The target is a type 1 glutamine amidotransferase from Polycladospora coralii.

Target sequence: MSKPLRIHYVQHVPFEGLGAIEHWAHAYQHRLSSTPMYETVHHFPNIADIDWLIVMGGPMGVSDDAVYPWLKAEKDFIRKAIDADKKVLGICLGSQLIADVLGAKVYRGEEKEIGWFPIIQTQEAIQDPIFKGLPTEMNVFHWHGDVAEVPTNAVCLATSPGCPNQIFRYGEHVWGLQFHFEMTEKTIQALIKNCAQDLAEPGRFMMNAIEIQHQAKNNLLDNQKWLYHLLHQMAIRS

Starting binder, a nanobody numbered sequentially along its chain: QVQLVESGGGLVQVGGSLRLSCVVSGSVSFIPIMGWYRQAPGKRREMVADILISGRTFYAGSVKGRFTISRDNAKKTSYLQMNNVKPEDTGVYYCRLISRDVYWGQGTQVTVSS

Co-folded model of the target and the binder:
């Protein structure tokens, strides 16, 4: 007697969709709806009609309202979901948008992270039941230059040398992940194709396209397992 | 409160060696990441090395092969062994740790002379 959730996702570009999250939602018979911000008309559902908002990644900055005027409406929708105590999950840009809505600074970090690199649980994560059964150190996929402060009254649950705030939780139902758990082989290939210019700079947390795709073979299965665990724990949390 | 105290800085000749230490005190029990940063006069602060609680390390390209970071978890201490130092290594060296928050030490001066 599973209870399907009504999951609405916001997608900023065609190549950064739900990825592995879509497979998980289908397997649990959750109902998916979307607002594709790259289309001409943007429709957001009534907050009362959704159980869980997921905000995907994208190449925009959180303060790019002059270039992308729809960011203002999107931030308002995220705020409404948080105020209505809905489940909210942000991925990469999505996590930064949530942080911005909660009043935290989003800024250019000192080091880009692009490729497969570790995140490490904080003390607070080790003590959180949602993290039970997840490794303390997880090798995950990164593609970012901007970082977000941990919002006031939120808790930091994972960190990395290049980005101190890799996972935050605000209240019981609002989550931000700076990294990409949702990737598949196809979505990684699409990201490389569409964002190749981001790979030009050297750095200690930079991989080239060949290295990224090679490491995907070693990392994707574990990442999907960890993602499904986390999504399940978020779904059942009351 | 949390305090980071660097020591071991000073004057060192080109090609020589120096060992920096950072002792952490106060109300922090779990330290996922410890590291060292440096700032040369008139330049931005830059990363030198980081070490995870697992022992995994990351180095700036300019110091790889010459510097070694290590940590003693029981003593809450990190070390930076600086070998074959160059004039470019001159600067103030700051200890950093990441736990619940990011914490910085006050810095220790390293001066490489010919």
């Amino acid at each position: 007697m599973s209870k399907p959730l009504r999951i609405h996702y916001v997608q900023h570009v065609p190549f950064e969709g739900l990825g592995a999250i879509e497979h998980w939602a289908h397997a649990y018979q959750h109902r998916l709806s979307s607002t594709p911000m790259y289309e001409t008309v943007h429709h957001f559902p009534n907050i009362a009609d959704i159980d869980w908002l997921i905000v995907m990644g994208g190449p925009m900055g959180v303060s790019d309202d002059a270039v992308y005027p729809w960011l203002k409406a999107e931030k308002d929708f995220i705020r409404k979901a948080i105020d209505a105590d809905k489940k909210v999950l942000g991925i990469c840009l999505g996590s930064q948008l949530i942080a911005d809505v909660l009043g935290a600074k989003v800024y250019r970090g000192e080091e880009k992270e692009i490729g497969w690199f570790p995140i490490i649980q904080t003390q607070e994560a080790i003590q959180d039941p949602i993290f039970k059964g997840l490794p303390t150190e997880m090798n995950v996929f990164h593609w970012h230059g901007d970082v977000a402060e941990v919002p006031t009254n939120a808790v930091c649950l994972a960190t990395s040398p290049g980005c101190p705030n890799q996972i935050f939780r605000y209240g019981e139902h609002v989550w931000g992940l700076q990294f990409h758990f949702e990737m598949t082989e196809k979505t990684i290939q699409a990201l490389i194709k569409n964002c190749a210019q981001d790979l030009a700079e050297p750095g200690r947390f930079m991989m080239n396209a060949i290295e990224i795709q090679h490491q995907a073979k070693n990392n994707l299965l574990d990442n999907q397992k960890w993602l499904y665990h986390l999504l399940h724990q978020m779904a059942i949390r009351s | 409160q949390v305090q980071l105290v660097e020591s071991g800085g000073g004057l060192v000749q080109v090609g020589g060696s120096l060992r920096l230490s950072c002792v952490v005190s106060g109300s922090v029990s779990f330290i996922p990441i410890m590291g060292w940063y440096r700032q040369a006069p008139g330049k931005r602060r830059e990363m030198v090395a980081d070490i995870l609680i697992s022992g995994r390390t990351f180095y700036a390209g300019s110091v790889k092969g010459r510097f070694t970071i290590s940590r003693d978890n029981a003593k809450k201490t990190s070390y930076l062994q600086m070998n074959n130092v160059k004039p470019e290594d001159t600067g103030v060296y700051y200890c950093r740790l990441i736990s619940r928050d990011v914490y910085w030490g006050q810095g220790t001066q390293v001066t490489v002379s010919s």

All the structures and binding outcomes that follow were computed, and none was measured.

## Variant 1: Arg100 to Ser

We began with Arg100 to Ser, in the binder's CDR3. The arginine lay against Glu124, on a target helix, and formed a salt bridge with it. Predicted binding worsened sharply.

The variant could not be placed reliably on the target, so we had no new contacts to inspect. Serine probably offered too little to replace the arginine's charge and nonpolar surface. The starting design remained the parent, the best design so far.

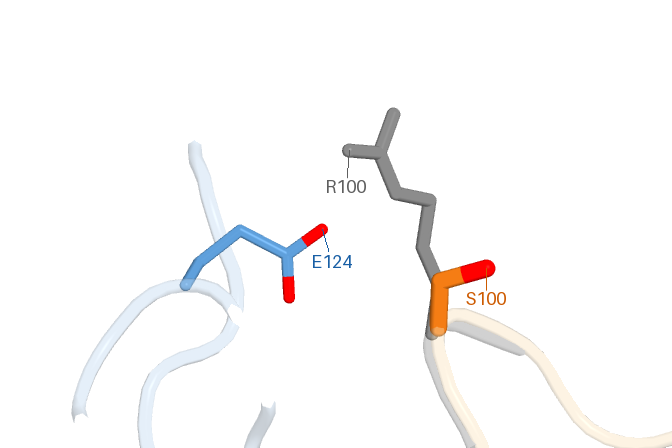
Arg100 to Ser near target Glu124, laid onto the parent's pose, with the old side chain gray, the new one orange and target residues blue. Here and below, any dashes link polar atoms that lie close in one sampled model; the text goes by what most predictions agree on, which may be fewer bonds.

## Variant 2: Phe30 to Ile

Next came Phe30 to Ile, in CDR1. The phenyl ring rested on the target's Thr122, Gln123 and Ile126, where a loop meets a helix. The modelled grip on the target loosened a great deal.

Again, no dependable binding position emerged. Both residues are hydrophobic, so the likely problem was shape: a compact, branched side chain cannot cover the same surface as a flat ring. Phe30 stayed.

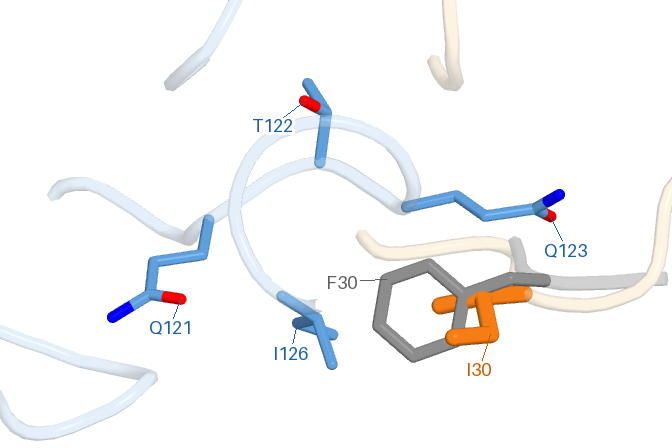
Phe30 to Ile beside the target's Gln121, Thr122, Gln123 and Ile126.

## Variant 3: Pro32 to Thr

Further along CDR1, Pro32 sat against the target strand residues Ile120 and Thr159. When Pro32 to Thr went into the binder, predicted affinity fell steeply.

The threonine still touched Ile120 and even made a hydrogen bond to Thr159, so the contacts alone did not explain the drop. Proline restricts the backbone, and it may have held CDR1 in a useful shape. The change was dropped.

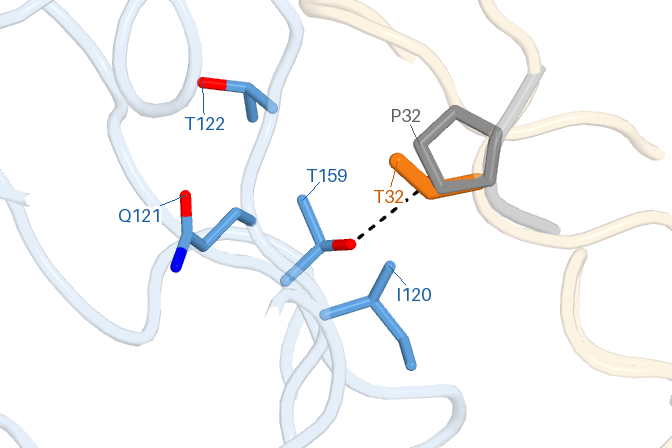
Pro32 to Thr with the target's Ile120, Gln121, Thr122 and Thr159.

## Variant 4: Ile33 to Gln

Its neighbor Ile33 nestled against the target's Ile120, Thr159, Ser160 and Pro161. The effect of Ile33 to Gln on computed binding was strongly detrimental.

The modelled placement became uncertain. A flexible side chain ending in a polar amide was plausibly a poor match for this largely nonpolar patch, and the parent kept its isoleucine.

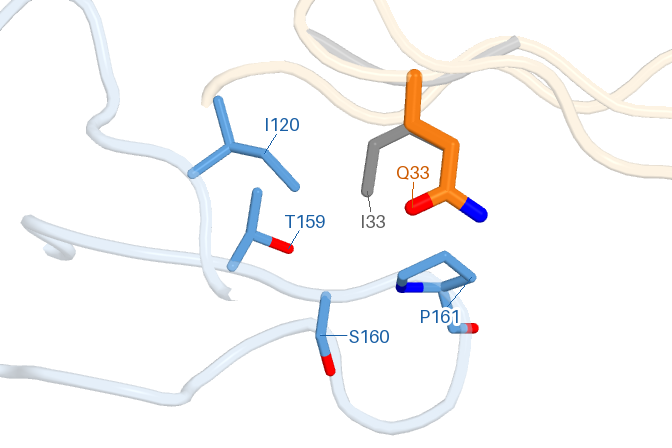
Ile33 to Gln, laid onto the parent's pose, near the target's Ile120, Thr159, Ser160 and Pro161.

## Variant 5: Arg100 to Pro

Now back to the arginine that paired with target Glu124, this time with Arg100 to Pro. Predicted binding held about level.

The salt bridge was gone, and the proline leaned on the target's Thr122 and Cys156 instead. So the charge pair was apparently replaceable. Proline may have compensated through nonpolar contact or a stiffer loop, neither of which serine supplies well. With no clear gain, Arg100 stayed.

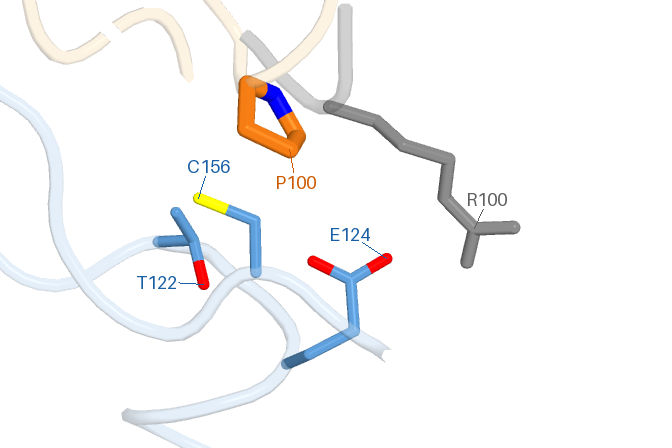
Arg100 to Pro with the target's Thr122, Glu124 and Cys156.

## Variant 6: Phe30 to Tyr

Phe30 to Tyr added a hydroxyl to the ring that covered the target's Thr122, Gln123 and Ile126. The variant's predicted grip tightened.

Tyrosine preserved those contacts and added a hydrogen bond to the backbone of target Gln121. The gain probably came from satisfying a polar group on the target without surrendering the aromatic fit. This variant became the parent.

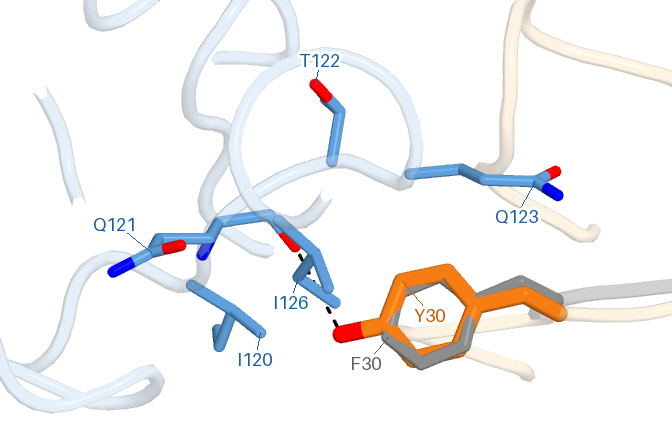
Phe30 to Tyr beside the target's Ile120, Gln121, Thr122, Gln123 and Ile126.

## Variant 7: Arg100 to Ser, with Tyr30

In the new parent, Arg100 still formed its salt bridge with target Glu124. When Arg100 to Ser was made in this background, predicted affinity fell, though less steeply than before.

This time the serine could be seen hydrogen bonding to Glu124. That neutral bond seemed an incomplete substitute for arginine's charge and bulk, while Tyr30 may have cushioned the loss. Arg100 was retained.

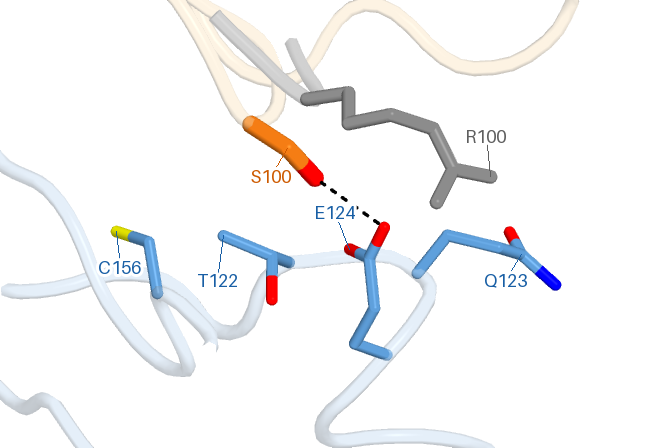
Arg100 to Ser with the target's Thr122, Gln123, Glu124 and Cys156.

## Variant 8: Asp101 to Arg

One step along CDR3, Asp101 had no consistent contact with the target. Asp101 to Arg reversed its charge, and the effect on predicted binding was favorable.

The arginine made no lasting contact either, so direct interactions could not account for the gain. A shift in loop shape or in longer-range electrostatics was possible, but unproven. The parent now carried both Tyr30 and Arg101.

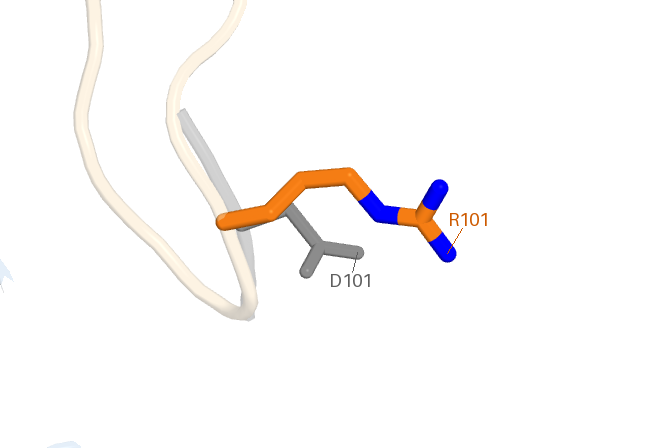
Asp101 to Arg, with no target residue near enough to be drawn.

## Variant 9: Ile33 to Val

Consider Ile33 to Val, which trimmed a carbon from the side chain touching the target's Ile120, Thr159, Ser160 and Pro161. Modelled binding was about unchanged.

Valine kept only the contact with Pro161, which suggested that isoleucine's full reach was dispensable. Both residues are nonpolar and branch at the beta carbon, next to the backbone, and that shared shape may have mattered more. The parent stayed as it was.

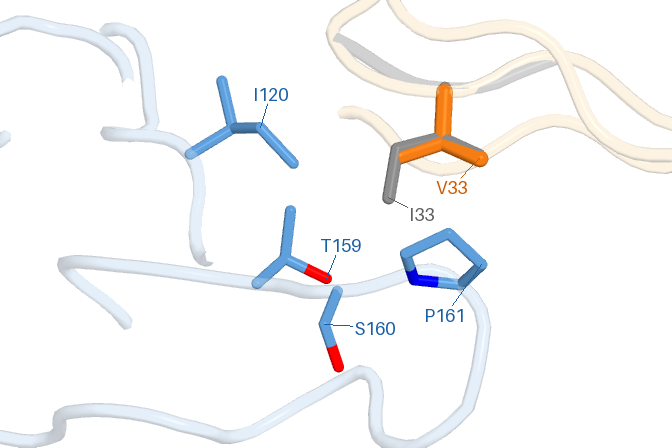
Ile33 to Val with the target's Ile120, Thr159, Ser160 and Pro161.

## Variant 10: Ile98 to Thr

In CDR3, Ile98 spanned the target's Thr159 and Pro164. With Ile98 to Thr, the computed grip loosened.

Threonine still met Thr159 but no longer reached Pro164, and the smaller, more polar side chain probably gave up useful hydrophobic contact. The binder's Arg96 also ceased to sit close to target Arg204, but any relief from that repulsion was evidently insufficient. Ile98 stayed.

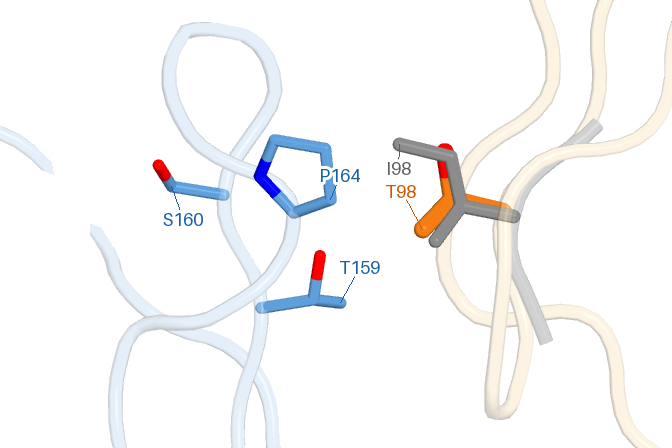
Ile98 to Thr near the target's Thr159, Ser160 and Pro164.

## Variant 11: Ser54 to Asn

Over in CDR2, Ser54 made a hydrogen bond to Glu137 on a target strand. With Ser54 to Asn in the binder, predicted affinity dropped a long way.

Asparagine kept a hydrogen bond to Glu137, but nearby, the binder's Leu52 lost touch with target Pro118. Fitting the larger side chain may have nudged the loop away from its nonpolar contact. The serine was kept.

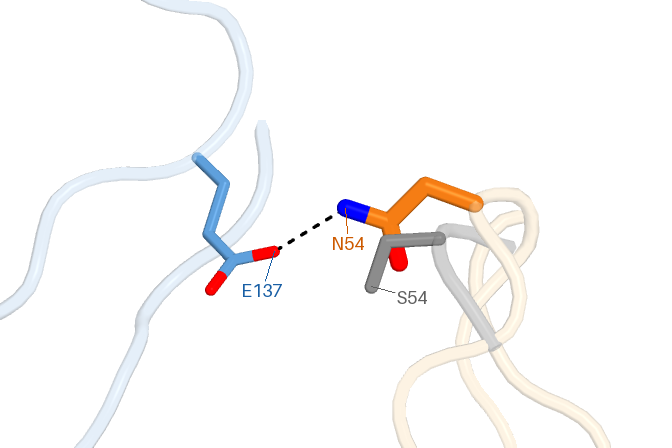
Ser54 to Asn beside target Glu137.

## Variant 12: Tyr30 to Lys

Tyr30 to Lys replaced the residue that bonded to the backbone of target Gln121 and covered Thr122, Gln123 and Ile126. The effect on modelled binding was severely detrimental.

No trustworthy arrangement of the complex was found. Lysine has length and can donate hydrogen bonds, but a flexible, charged chain presumably could not stand in for the ring. Tyr30 remained.

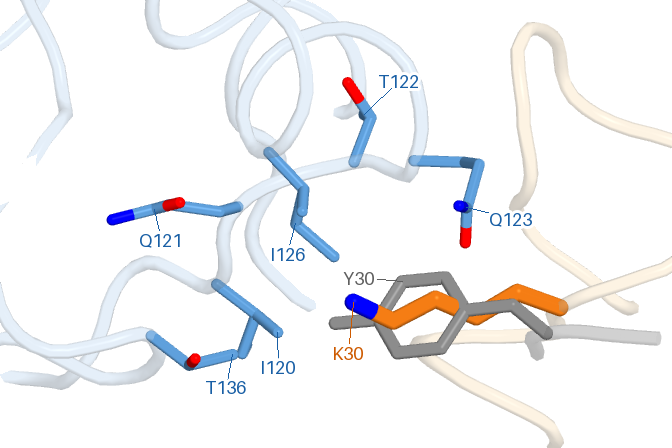
Tyr30 to Lys with the target's Ile120, Gln121, Thr122, Gln123, Ile126 and Thr136.

## Variant 13: Ile33 to Leu

Ile33 to Leu swapped one isomer for another against the target's Ile120, Thr159, Ser160 and Pro161. Predicted binding worsened greatly.

Leucine touched Ser160 and Pro161 but lost Ile120 and Thr159. The binder's Arg96 also lost its hydrogen bond to the Pro161 backbone, along with its closeness to target Arg204. Since valine was tolerated with even less contact, the likelier culprit was leucine's more distant branch point disturbing the local fit. Glutamine also lacks the beta branch. Ile33 stayed.

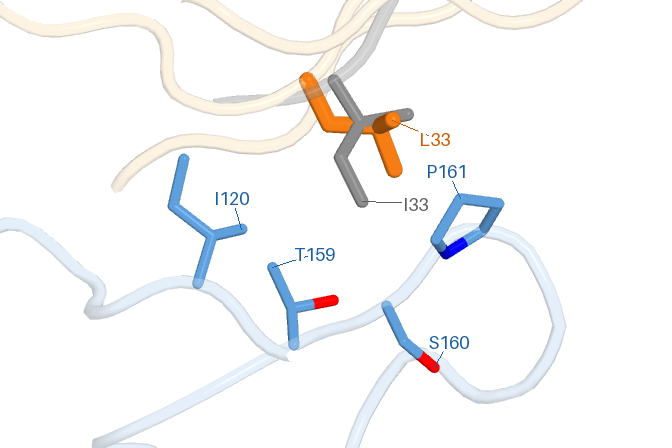
Ile33 to Leu with the target's Ile120, Thr159, Ser160 and Pro161.

## Variant 14: Asp50 to Glu

In CDR2, Asp50 touched target Pro161 and formed a salt bridge with Arg204. Asp50 to Glu kept the charge and added a methylene. The variant's predicted grip loosened drastically.

Glutamate lay against Arg204 and preserved the salt bridge, but the Pro161 contact disappeared and the binder adopted a different pose. The longer acid probably could not pair with Arg204 from the original position. The parent kept Asp50.

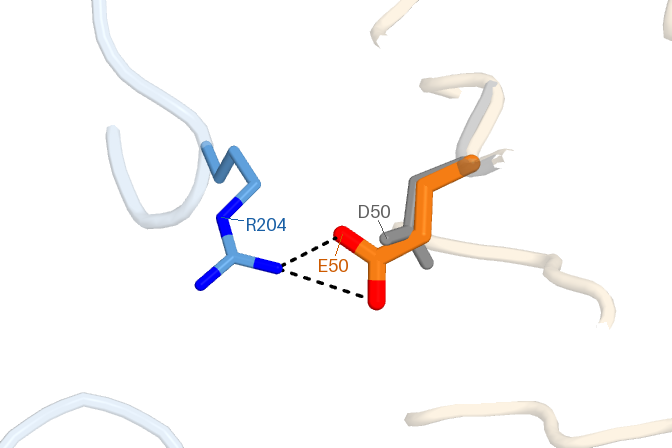
Asp50 to Glu near target Arg204, with the parent laid onto the variant's pose.

## Variant 15: Tyr30 to Ile

Tyr30 to Ile took us back to the ring over the target's Thr122, Gln123 and Ile126, and its bond to the Gln121 backbone. With isoleucine there, computed affinity fell heavily.

The hydrogen bond vanished, and isoleucine only grazed Gln123 and Ile126. As with the earlier replacement of phenylalanine, hydrophobicity without the ring's reach appeared inadequate. The change was discarded.

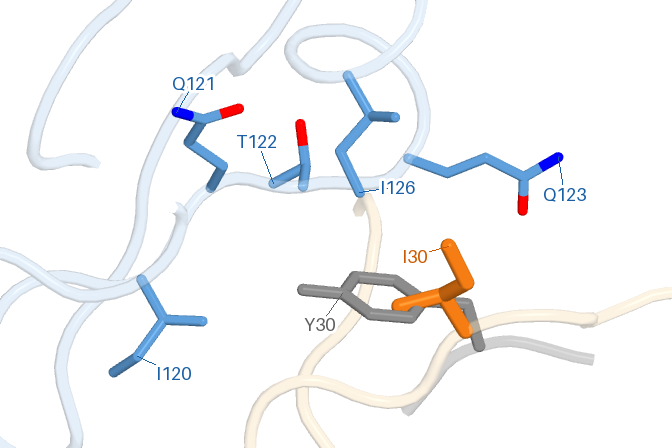
Tyr30 to Ile beside the target's Ile120, Gln121, Thr122, Gln123 and Ile126.

## What the predictions favored

The best design overall was variant 8, carrying Phe30 to Tyr and Asp101 to Arg. Its predicted binding was far better than that of the start, and its interface was modelled with confidence.

Final sequence: QVQLVESGGGLVQVGGSLRLSCVVSGSVSYIPIMGWYRQAPGKRREMVADILISGRTFYAGSVKGRFTISRDNAKKTSYLQMNNVKPEDTGVYYCRLISRRVYWGQGTQVTVSS

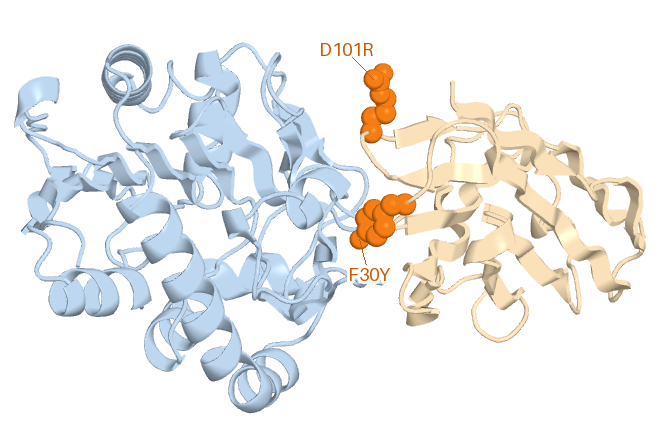
The final complex, with the target pale blue, the binder pale orange and the side chains that differ from the start as orange spheres.

So what did this target want? In CDR1, the predictions favored an aromatic ring at binder position 30, ideally tyrosine, followed by proline at 32 and a nonpolar, beta-branched residue at 33. In CDR2, they favored the short Asp50 opposite target Arg204 and the small Ser54 opposite Glu137. In CDR3, they favored a hydrophobic residue at 98 reaching target Pro164, arginine or proline at 100, and arginine over aspartate at 101, for reasons that stayed unclear.

Other binder residues supported the final interface but were never varied. Leu52 and Phe58 covered the target's Pro118 and Pro161, Arg96 bonded to the Pro161 backbone, and Arg45 and Arg56 paired with Glu110 and Glu137, respectively.

The changes to avoid, by these predictions, were losing the ring at 30, putting polar residues at 32, 33 or 98, and shrinking 100 to serine. Even leucine at 33, glutamate at 50 and asparagine at 54 fared badly, so familiar chemistry seemed to suit this surface only when the shape and length matched too.